The binder covers a patch of strands and neighbouring loops on a carbohydrate-binding domain-containing protein from Balneolaceae. The strands present isoleucine, leucine and histidine side chains, while the loops add prolines and polar or charged groups. The binder, an 85-residue minibinder, meets this surface with two helices and the loop between them.

Target sequence: MKTFYAEDHSIMLIKKTTDFEITGDGTATNWQKTEWVELTQRRNHENTSGLRTKVKVLYSDTGLYVLFHCDDRILNATFTEHFAELWHEDVVEVFLWTDESRPDYFEYELSPLNYELPLIVSNIDGELLHWIPFQNSYHEESDRKTRHKTSIIGGEKASGAEIEGWTAEIFIPFKLLHPLENIYPEPGTRWRANLYRIDYDDGMTPFSWQPYTTNFHDYRNFGTFLFE

Starting binder: SSEEIFQFYLKHPEQFFKGLSEIDSSKISDEKVENAIKHFDKTIKYFGKEAFKGEEIEYVEVEYEYIFKGKKRKRRMSLMRKKKR

The two are predicted to dock like this:
């Protein structure tokens, strides 16, 4: 067992893999190369104790792979289009601040119904200035386009369904991240990052890998992806 | 969902400057604001270039006003648009 004195708990080691097909439920053997990291519930403890959220992260020569596993009881997702404001319902989120000298970072959101919202966000000292969706910045057949799939555990893939949980499997090509910088990681590369979930079974219940003070855009408290 | 959100900032970059007028600027240096404007300009140009990929384009100079730290300020930007005909 490693101690956190020899290993910073704000650091996630991102192991390299060959490219693989995502399934939505993490069945590729590539995922056996790494371990689950748990997200901490940050609010609403009186109503939602016992729900767990965990994540795995890998990278390849072409992009970042992220797999979420979310315990849940009721699926709360009514949006049926990409680029909706997904944070108002059940959602997982990936924030990538690839170059600390810049005021902008990548934000990715995915609902349990498999609708996505990829953004560039600009933020100065905690003040959110704007966000711009990628919608027309990548084409359907583009190698910039994400791959993403979700799977429902123990119920229907429909809003209001009783379920046991859901998984989200995401591939973010490095090419998508233009015009951000430091976007082609090699062993030793560092990105600041955080990982989130919002559940709405009993009011808003946020989960995160690293803590935050006021909201998810608290980039100064992000953890670090250390690429191996 | 809505292509209008994507096109919004491509067609209406002045909304970024409206955001600057709305933030708490008491502890934000002018250098950080200039840096943010610089990177916003780079992002809009890149996204416009991708959105108009394969089209003939031209650049149009436009001027925007915003309020920061109680003072009216102006910025000029070069915006991409599709050539006519």
């Amino acid at each position: 067992m490693k101690t956190f004195y020899a290993e910073d708990h704000s650091i996630m080691l991102i192991k390299k893999t060959t490219d693989f097909e995502i399934t939505g439920d993490g069945t590729a053997t590539n995922w056996q190369k790494t371990e689950w990291v748990e997200l901490t519930q940050r609010r609403n403890h009186e109503n939602t104790s016992g729900l767990r959220t965990k994540v795995k992260v890998l990278y390849s020569d072409t992009g970042l792979y992220v797999l979420f596993h979310c315990d849940d009881r009721i699926l709360n997702a009514t949006f049926t289009e990409h680029f909706a404001e997904l944070w108002h319902e059940d959602v997982v989120e990936v924030f990538l601040w690839t170059d600390e000298s810049r005021p902008d970072y990548f934000e990715y959101e995915l609902s349990p119904l498999n609708y996505e919202l990829p953004l560039i966000v600009s933020n100065i000292d905690g003040e959110l200035l704007h966000w711009i969706p990628f919608q027309n910045s990548y084409h359907e057949e583009s190698d910039r386009k994400t791959r993403h799939k979700t799977s429902i555990i123990g119920g229907e893939k429909a809003s209001g369904a009783e379920i046991e949980g859901w998984t989200a499997e995401i591939f973010i090509p490095f090419k998508l991240l233009h015009p951000l910088e430091n976007i082609y990681p090699e062993p030793g590369t560092r990105w600041r990052a955080n990982l989130y979930r919002i559940d709405y079974d009993d009011g808003m219940t946020p989960f995160s890998w690293q803590p935050y003070t006021t909201n998810f855009h608290d980039y100064r408290n992000f953890g670090t992806f250390l690429f191996e | 969902s809505s292509e209008e959100i994507f096109q919004f900032y491509l067609k209406h970059p002045e909304q970024f400057f409206k955001g600057l007028s709305e933030i708490d600027s008491s502890k934000i240096s002018d250098e950080k604001v200039e840096n943010a404007i610089k990177h916003f300009d780079k992002t809009i140009k890149y996204f416009g270039k991708e959105a108009f990929k394969g089209e003939e384009i031209e650049y149009v100079e436009v001027e925007y006003e915003y309020i920061f730290k109680g003072k009216k300020r102006k910025r000029r930007m070069s915006l991409m648009r599709k050539k006519k005909r």

Nothing here is measured in a lab: the structures are computed, and each effect is judged from the modelled interface. Each candidate makes one mutation in the parent sequence, the best binder so far, and is compared with it. Residues numbered above 100 belong to the target.

## Candidate 1: F16L

In helix 1, binder F16 rests against target L129 and H130. What does F16L do?

Prediction: With F16L, the modelled interface deteriorates. Leucine makes a backbone hydrogen bond with H130 but loses the ring's packing, which the bond apparently cannot replace.

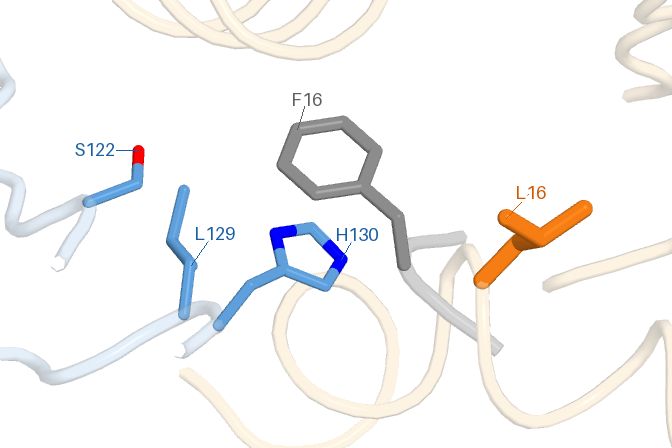
F16L beside target S122, L129 and H130, with the old side chain gray, the new one orange and target residues blue. In every panel, a dashed line is a polar contact in that particular model; the description keeps to bonds found in a majority of the models.

## Candidate 2: L20Y

How does L20Y, which enlarges a helix 1 side chain, fare?

Prediction: L20Y is predicted to be strongly deleterious. Leucine lies against target L129, whereas the tyrosine variant cannot be placed reliably. The bulky ring may not fit there.

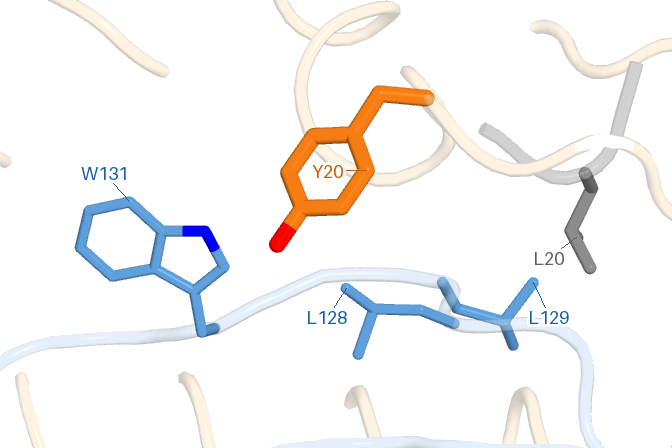
L20Y laid onto the earlier design's pose, with target L128, L129 and W131.

## Candidate 3: F6W

What follows from F6W, near the start of helix 1?

Prediction: F6W is predicted to be harmful. Phenylalanine contacts target N136, but tryptophan only grazes Q135. Binder I44 gains target I132 while F16 loses L129 and H130, suggesting that the larger ring shifts how the binder sits.

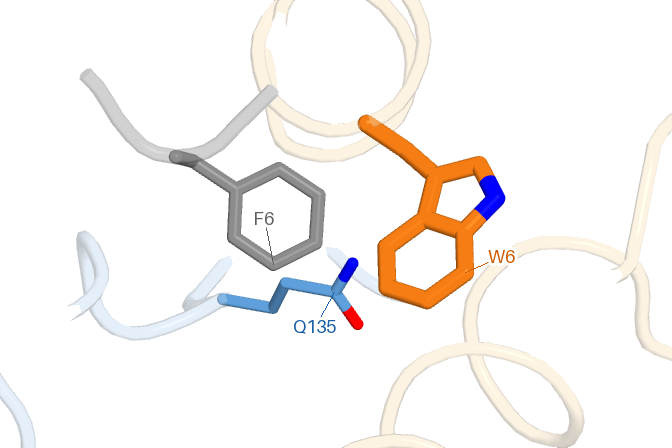
F6W near target Q135, with the old binder laid onto the new pose.

## Candidate 4: E50V

E50V removes a negative charge from helix 2. What is the effect?

Prediction: The modelled interface improves, and E50V enters the parent sequence. Glutamate sits against target S137, while valine only brushes Q135 and R144. These contacts do not explain the gain.

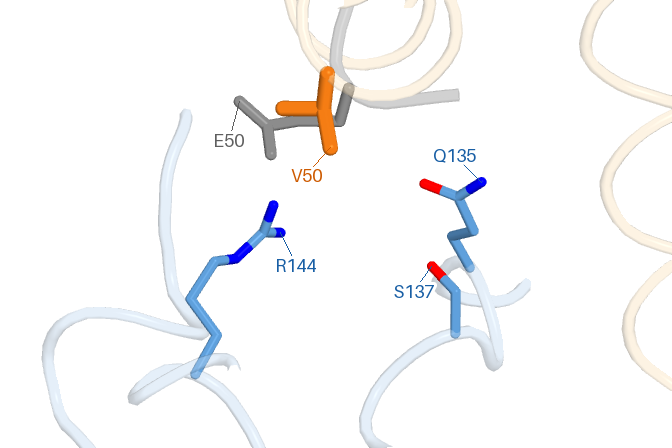
E50V with target Q135, S137 and R144.

## Candidate 5: H39Y

In helix 2, binder H39 meets a target loop at R102 and P103. How does H39Y compare?

Prediction: H39Y is predicted to be beneficial and is carried forward with E50V. Tyrosine keeps both partners, and its larger ring may cover the proline and the arginine's hydrocarbon stem more fully.

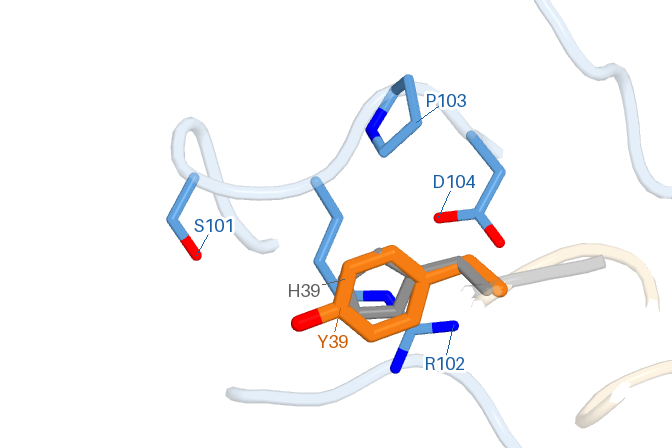
H39Y with target S101, R102, P103 and D104.

## Candidate 6: Y39D

What happens when Y39D puts an acid near target R102?

Prediction: Y39D makes the modelled interface deteriorate sharply, so Y39 stays. Tyrosine leans on R102 and P103, but aspartate yields no dependable arrangement of the complex. Ring packing seems more useful here than an opposite charge.

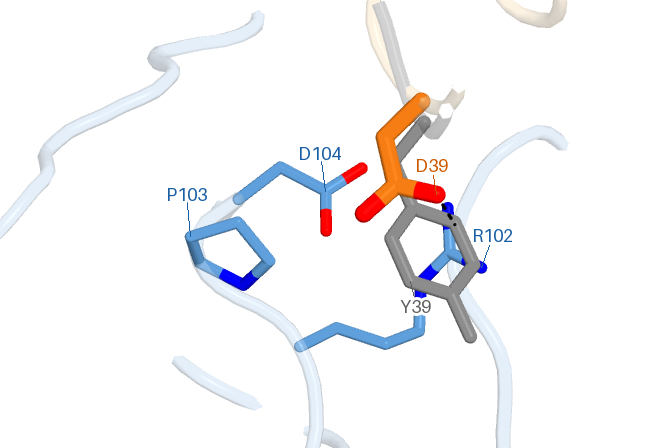
Y39D with target R102, P103 and D104.

## Candidate 7: F47T

F47T puts a small polar side chain on helix 2. How does the interface respond?

Prediction: F47T is predicted to be very harmful. Phenylalanine nestles among target I120, I132, F134 and S137, and with threonine the binder's placement becomes uncertain. Threonine probably leaves this largely nonpolar patch uncovered.

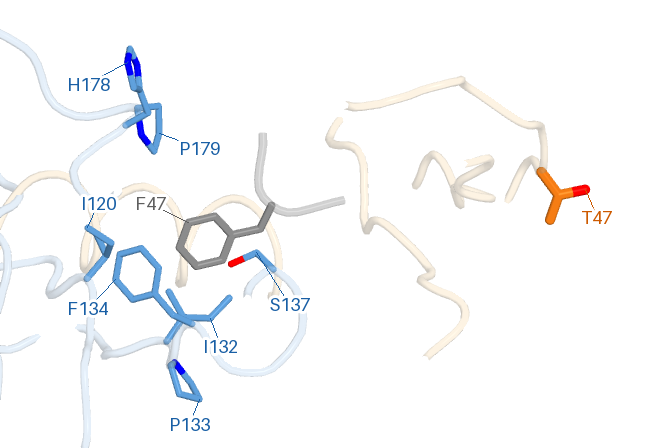
F47T laid onto the earlier design's pose, with target residues including I120, I132, F134 and S137.

## Candidate 8: K42I

Binder K42, in helix 2, only just reaches target P179. What does K42I bring?

Prediction: K42I is predicted to be highly deleterious. Isoleucine settles against P179 and binder F40 gains target I132, while F16 loses target S122. The contacts do not account for so large a decline.

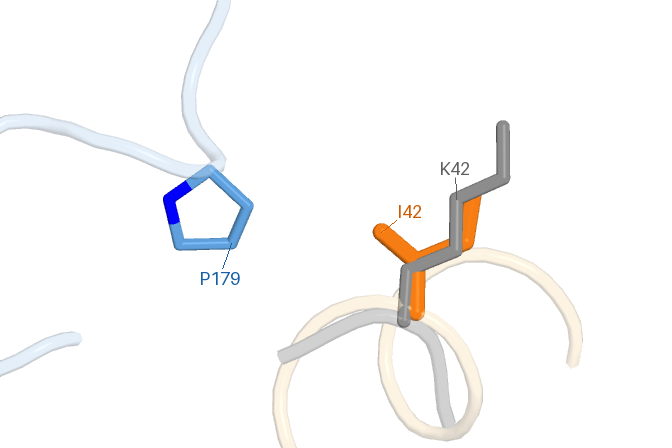
K42I beside target P179.

## Candidate 9: F47I

How does F47I, which keeps this helix 2 position nonpolar, perform?

Prediction: The modelled interface deteriorates with F47I. Isoleucine retains target F134 but gives up I120, I132 and S137, although binder F40 picks up I132. The setback is milder than with threonine, suggesting that both hydrophobicity and reach matter.

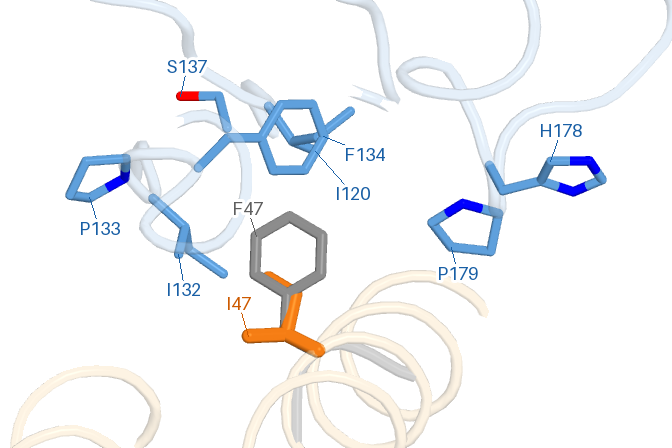
F47I with target residues including I120, I132, F134 and S137.

## Candidate 10: L20I

L20I swaps a helix 1 leucine for its isomer. What results?

Prediction: L20I is predicted to be deleterious. Isoleucine still meets target L129, but binder I23 no longer does. Binder N35 gains a hydrogen bond to the target's S101 backbone, and F40 gains I132. Branching nearer the backbone may disturb the fit around L129.

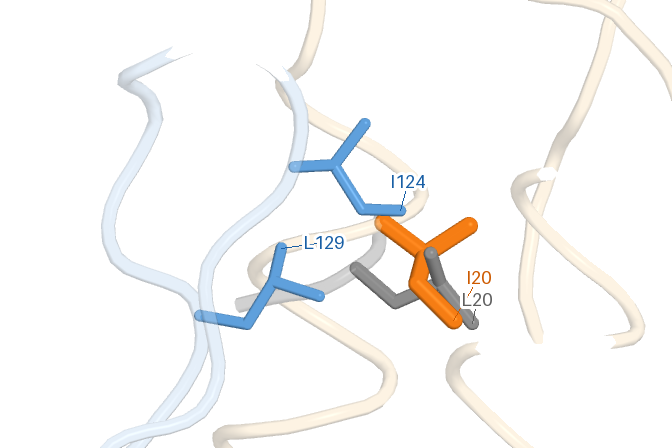
L20I with target I124 and L129.

## Candidate 11: F8I

In helix 1, binder F8 lies over target I132 and P133. What is expected of F8I?

Prediction: F8I is predicted to be neutral and is not kept. Isoleucine leaves both partners and merely skims target N136. Binder F40 loses H130, but it and I44 now reach I132, which may compensate.

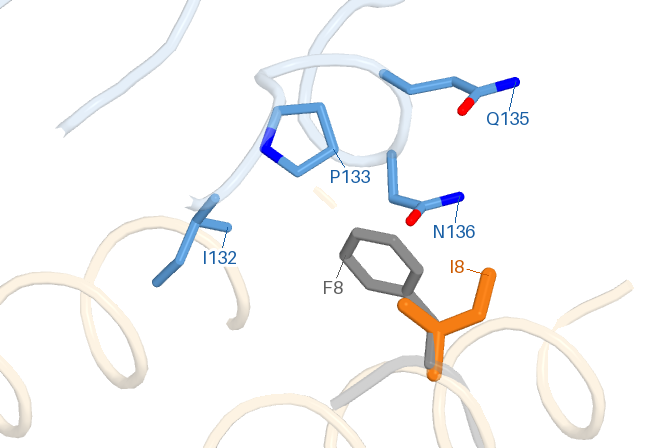
F8I with target I132, P133, Q135 and N136.

## Candidate 12: K32D

In helix 2, binder K32 forms a salt bridge with target D125. What does the charge reversal K32D do?

Prediction: K32D is predicted to be harmless, and the parent sequence stays as it is. The salt bridge and the packing against target I124 and D125 give way to a faint contact with I124. The ion pair may contribute little, as is common when water competes for the charges.

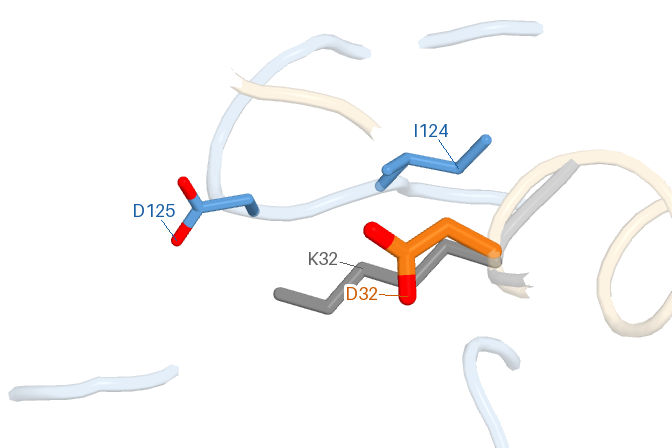
K32D with target I124 and D125.

## Candidate 13: F16V

How does F16V, a short branched side chain in helix 1, compare with the parent sequence?

Prediction: With F16V, the modelled interface deteriorates greatly. Packing against target S122, L129 and H130 is replaced by a backbone hydrogen bond with H130. Binder I23 also loses L129, and F47 loses I120. New contacts from I5 to target P133, and from F40 and T43 to I132, apparently cannot make up for this.

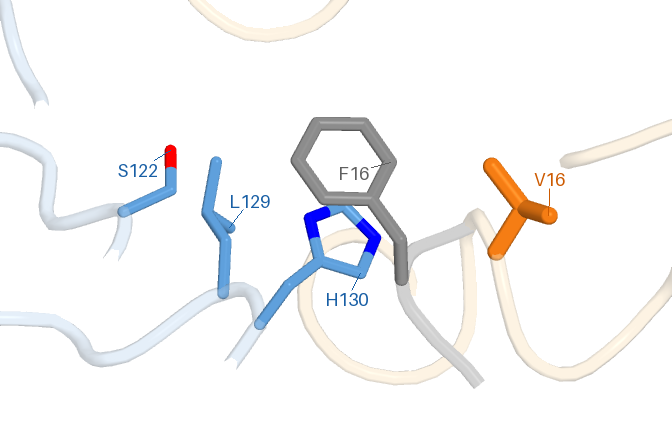
F16V with target S122, L129 and H130.

## Candidate 14: F8D

What comes of F8D, which adds a negative charge to helix 1?

Prediction: F8D is predicted to be severely harmful. The ring's contacts with target I132 and P133 disappear, and aspartate finds no lasting partner. Since isoleucine loses the same contacts harmlessly, the cause may be a charge beside nonpolar surface or aspartate's poor helix propensity.

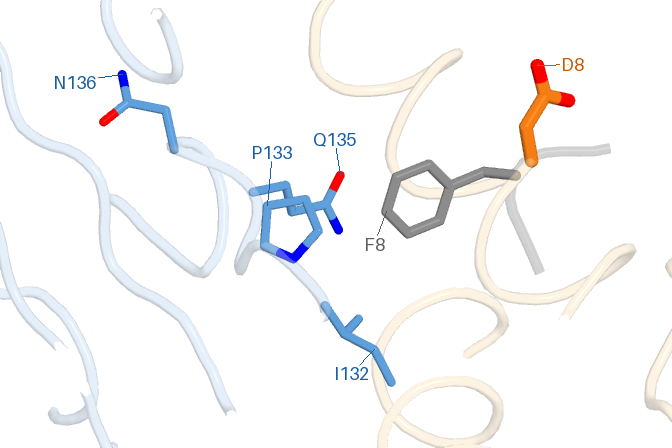
F8D with target I132, P133, Q135 and N136.

## Candidate 15: F16A

Alanine is small and favors helices. What is the effect of F16A?

Prediction: F16A is predicted to be strongly deleterious. Where phenylalanine spans target S122, L129 and H130, alanine scarcely reaches H130. Binder I23 loses L129, though F40 and I44 gain I132. Together with leucine and valine, this suggests that the position needs a large side chain.

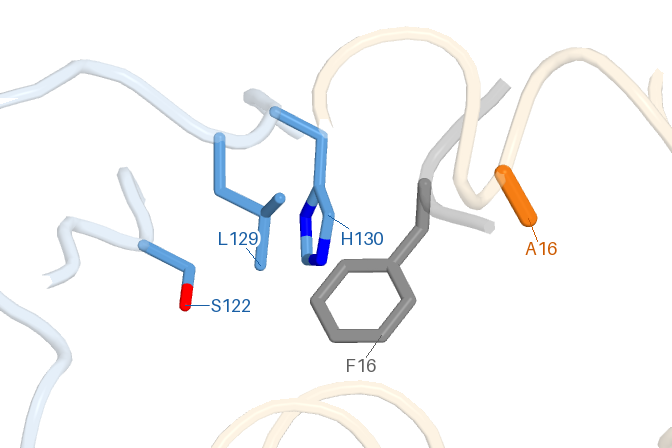
F16A with target S122, L129 and H130.

## Candidate 16: Y46N

Y46N exchanges a phenol for an amide in helix 2. How does it fare?

Prediction: The modelled interface deteriorates steeply with Y46N. Tyrosine rests on target H178 and P179, whereas the asparagine variant has no trustworthy docked position. A short amide probably cannot replace the ring's broad face.

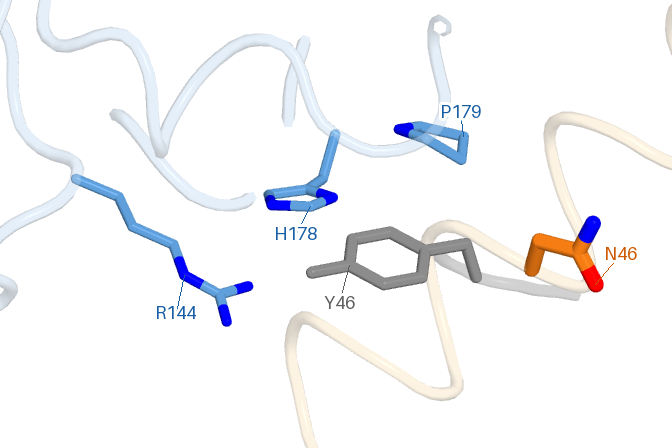
Y46N with target R144, H178 and P179.

## What this target wants

The best design is candidate 5, carrying E50V and H39Y. Its interface is modelled with confidence and improves greatly on the start.

Final binder: SSEEIFQFYLKHPEQFFKGLSEIDSSKISDEKVENAIKYFDKTIKYFGKVAFKGEEIEYVEVEYEYIFKGKKRKRRMSLMRKKKR

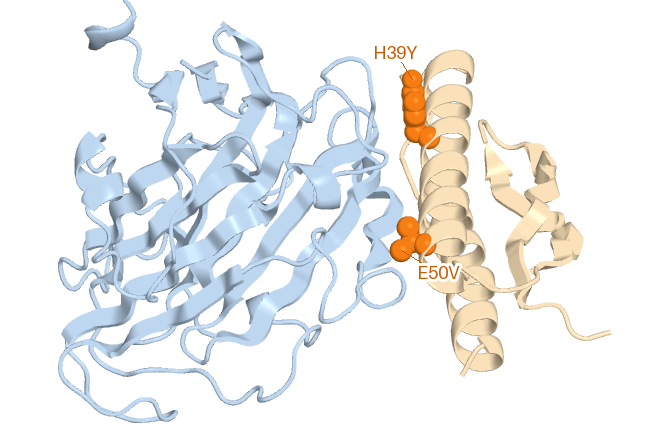
The final complex, with the target pale blue, the binder pale orange and the side chains changed by H39Y and E50V as orange spheres.

The predictions favor aromatic binder side chains at the positions that carry the interface: F16 against target S122, L129 and H130; Y39 against R102 and P103; Y46 against H178 and P179; and F47 among I120, I132, F134 and S137. They also prefer leucine at 20, beside target L129, and valine over glutamate at 50. Position 8 accepts either phenylalanine or isoleucine, and the salt bridge from K32 appears dispensable.

The predictions argue against shrinking the rings at 16, 39, 46 and 47, placing aspartate at 8 or 39, or using tyrosine or isoleucine at 20. They also favor lysine over isoleucine at 42, so an added nonpolar contact does not by itself make a better modelled interface.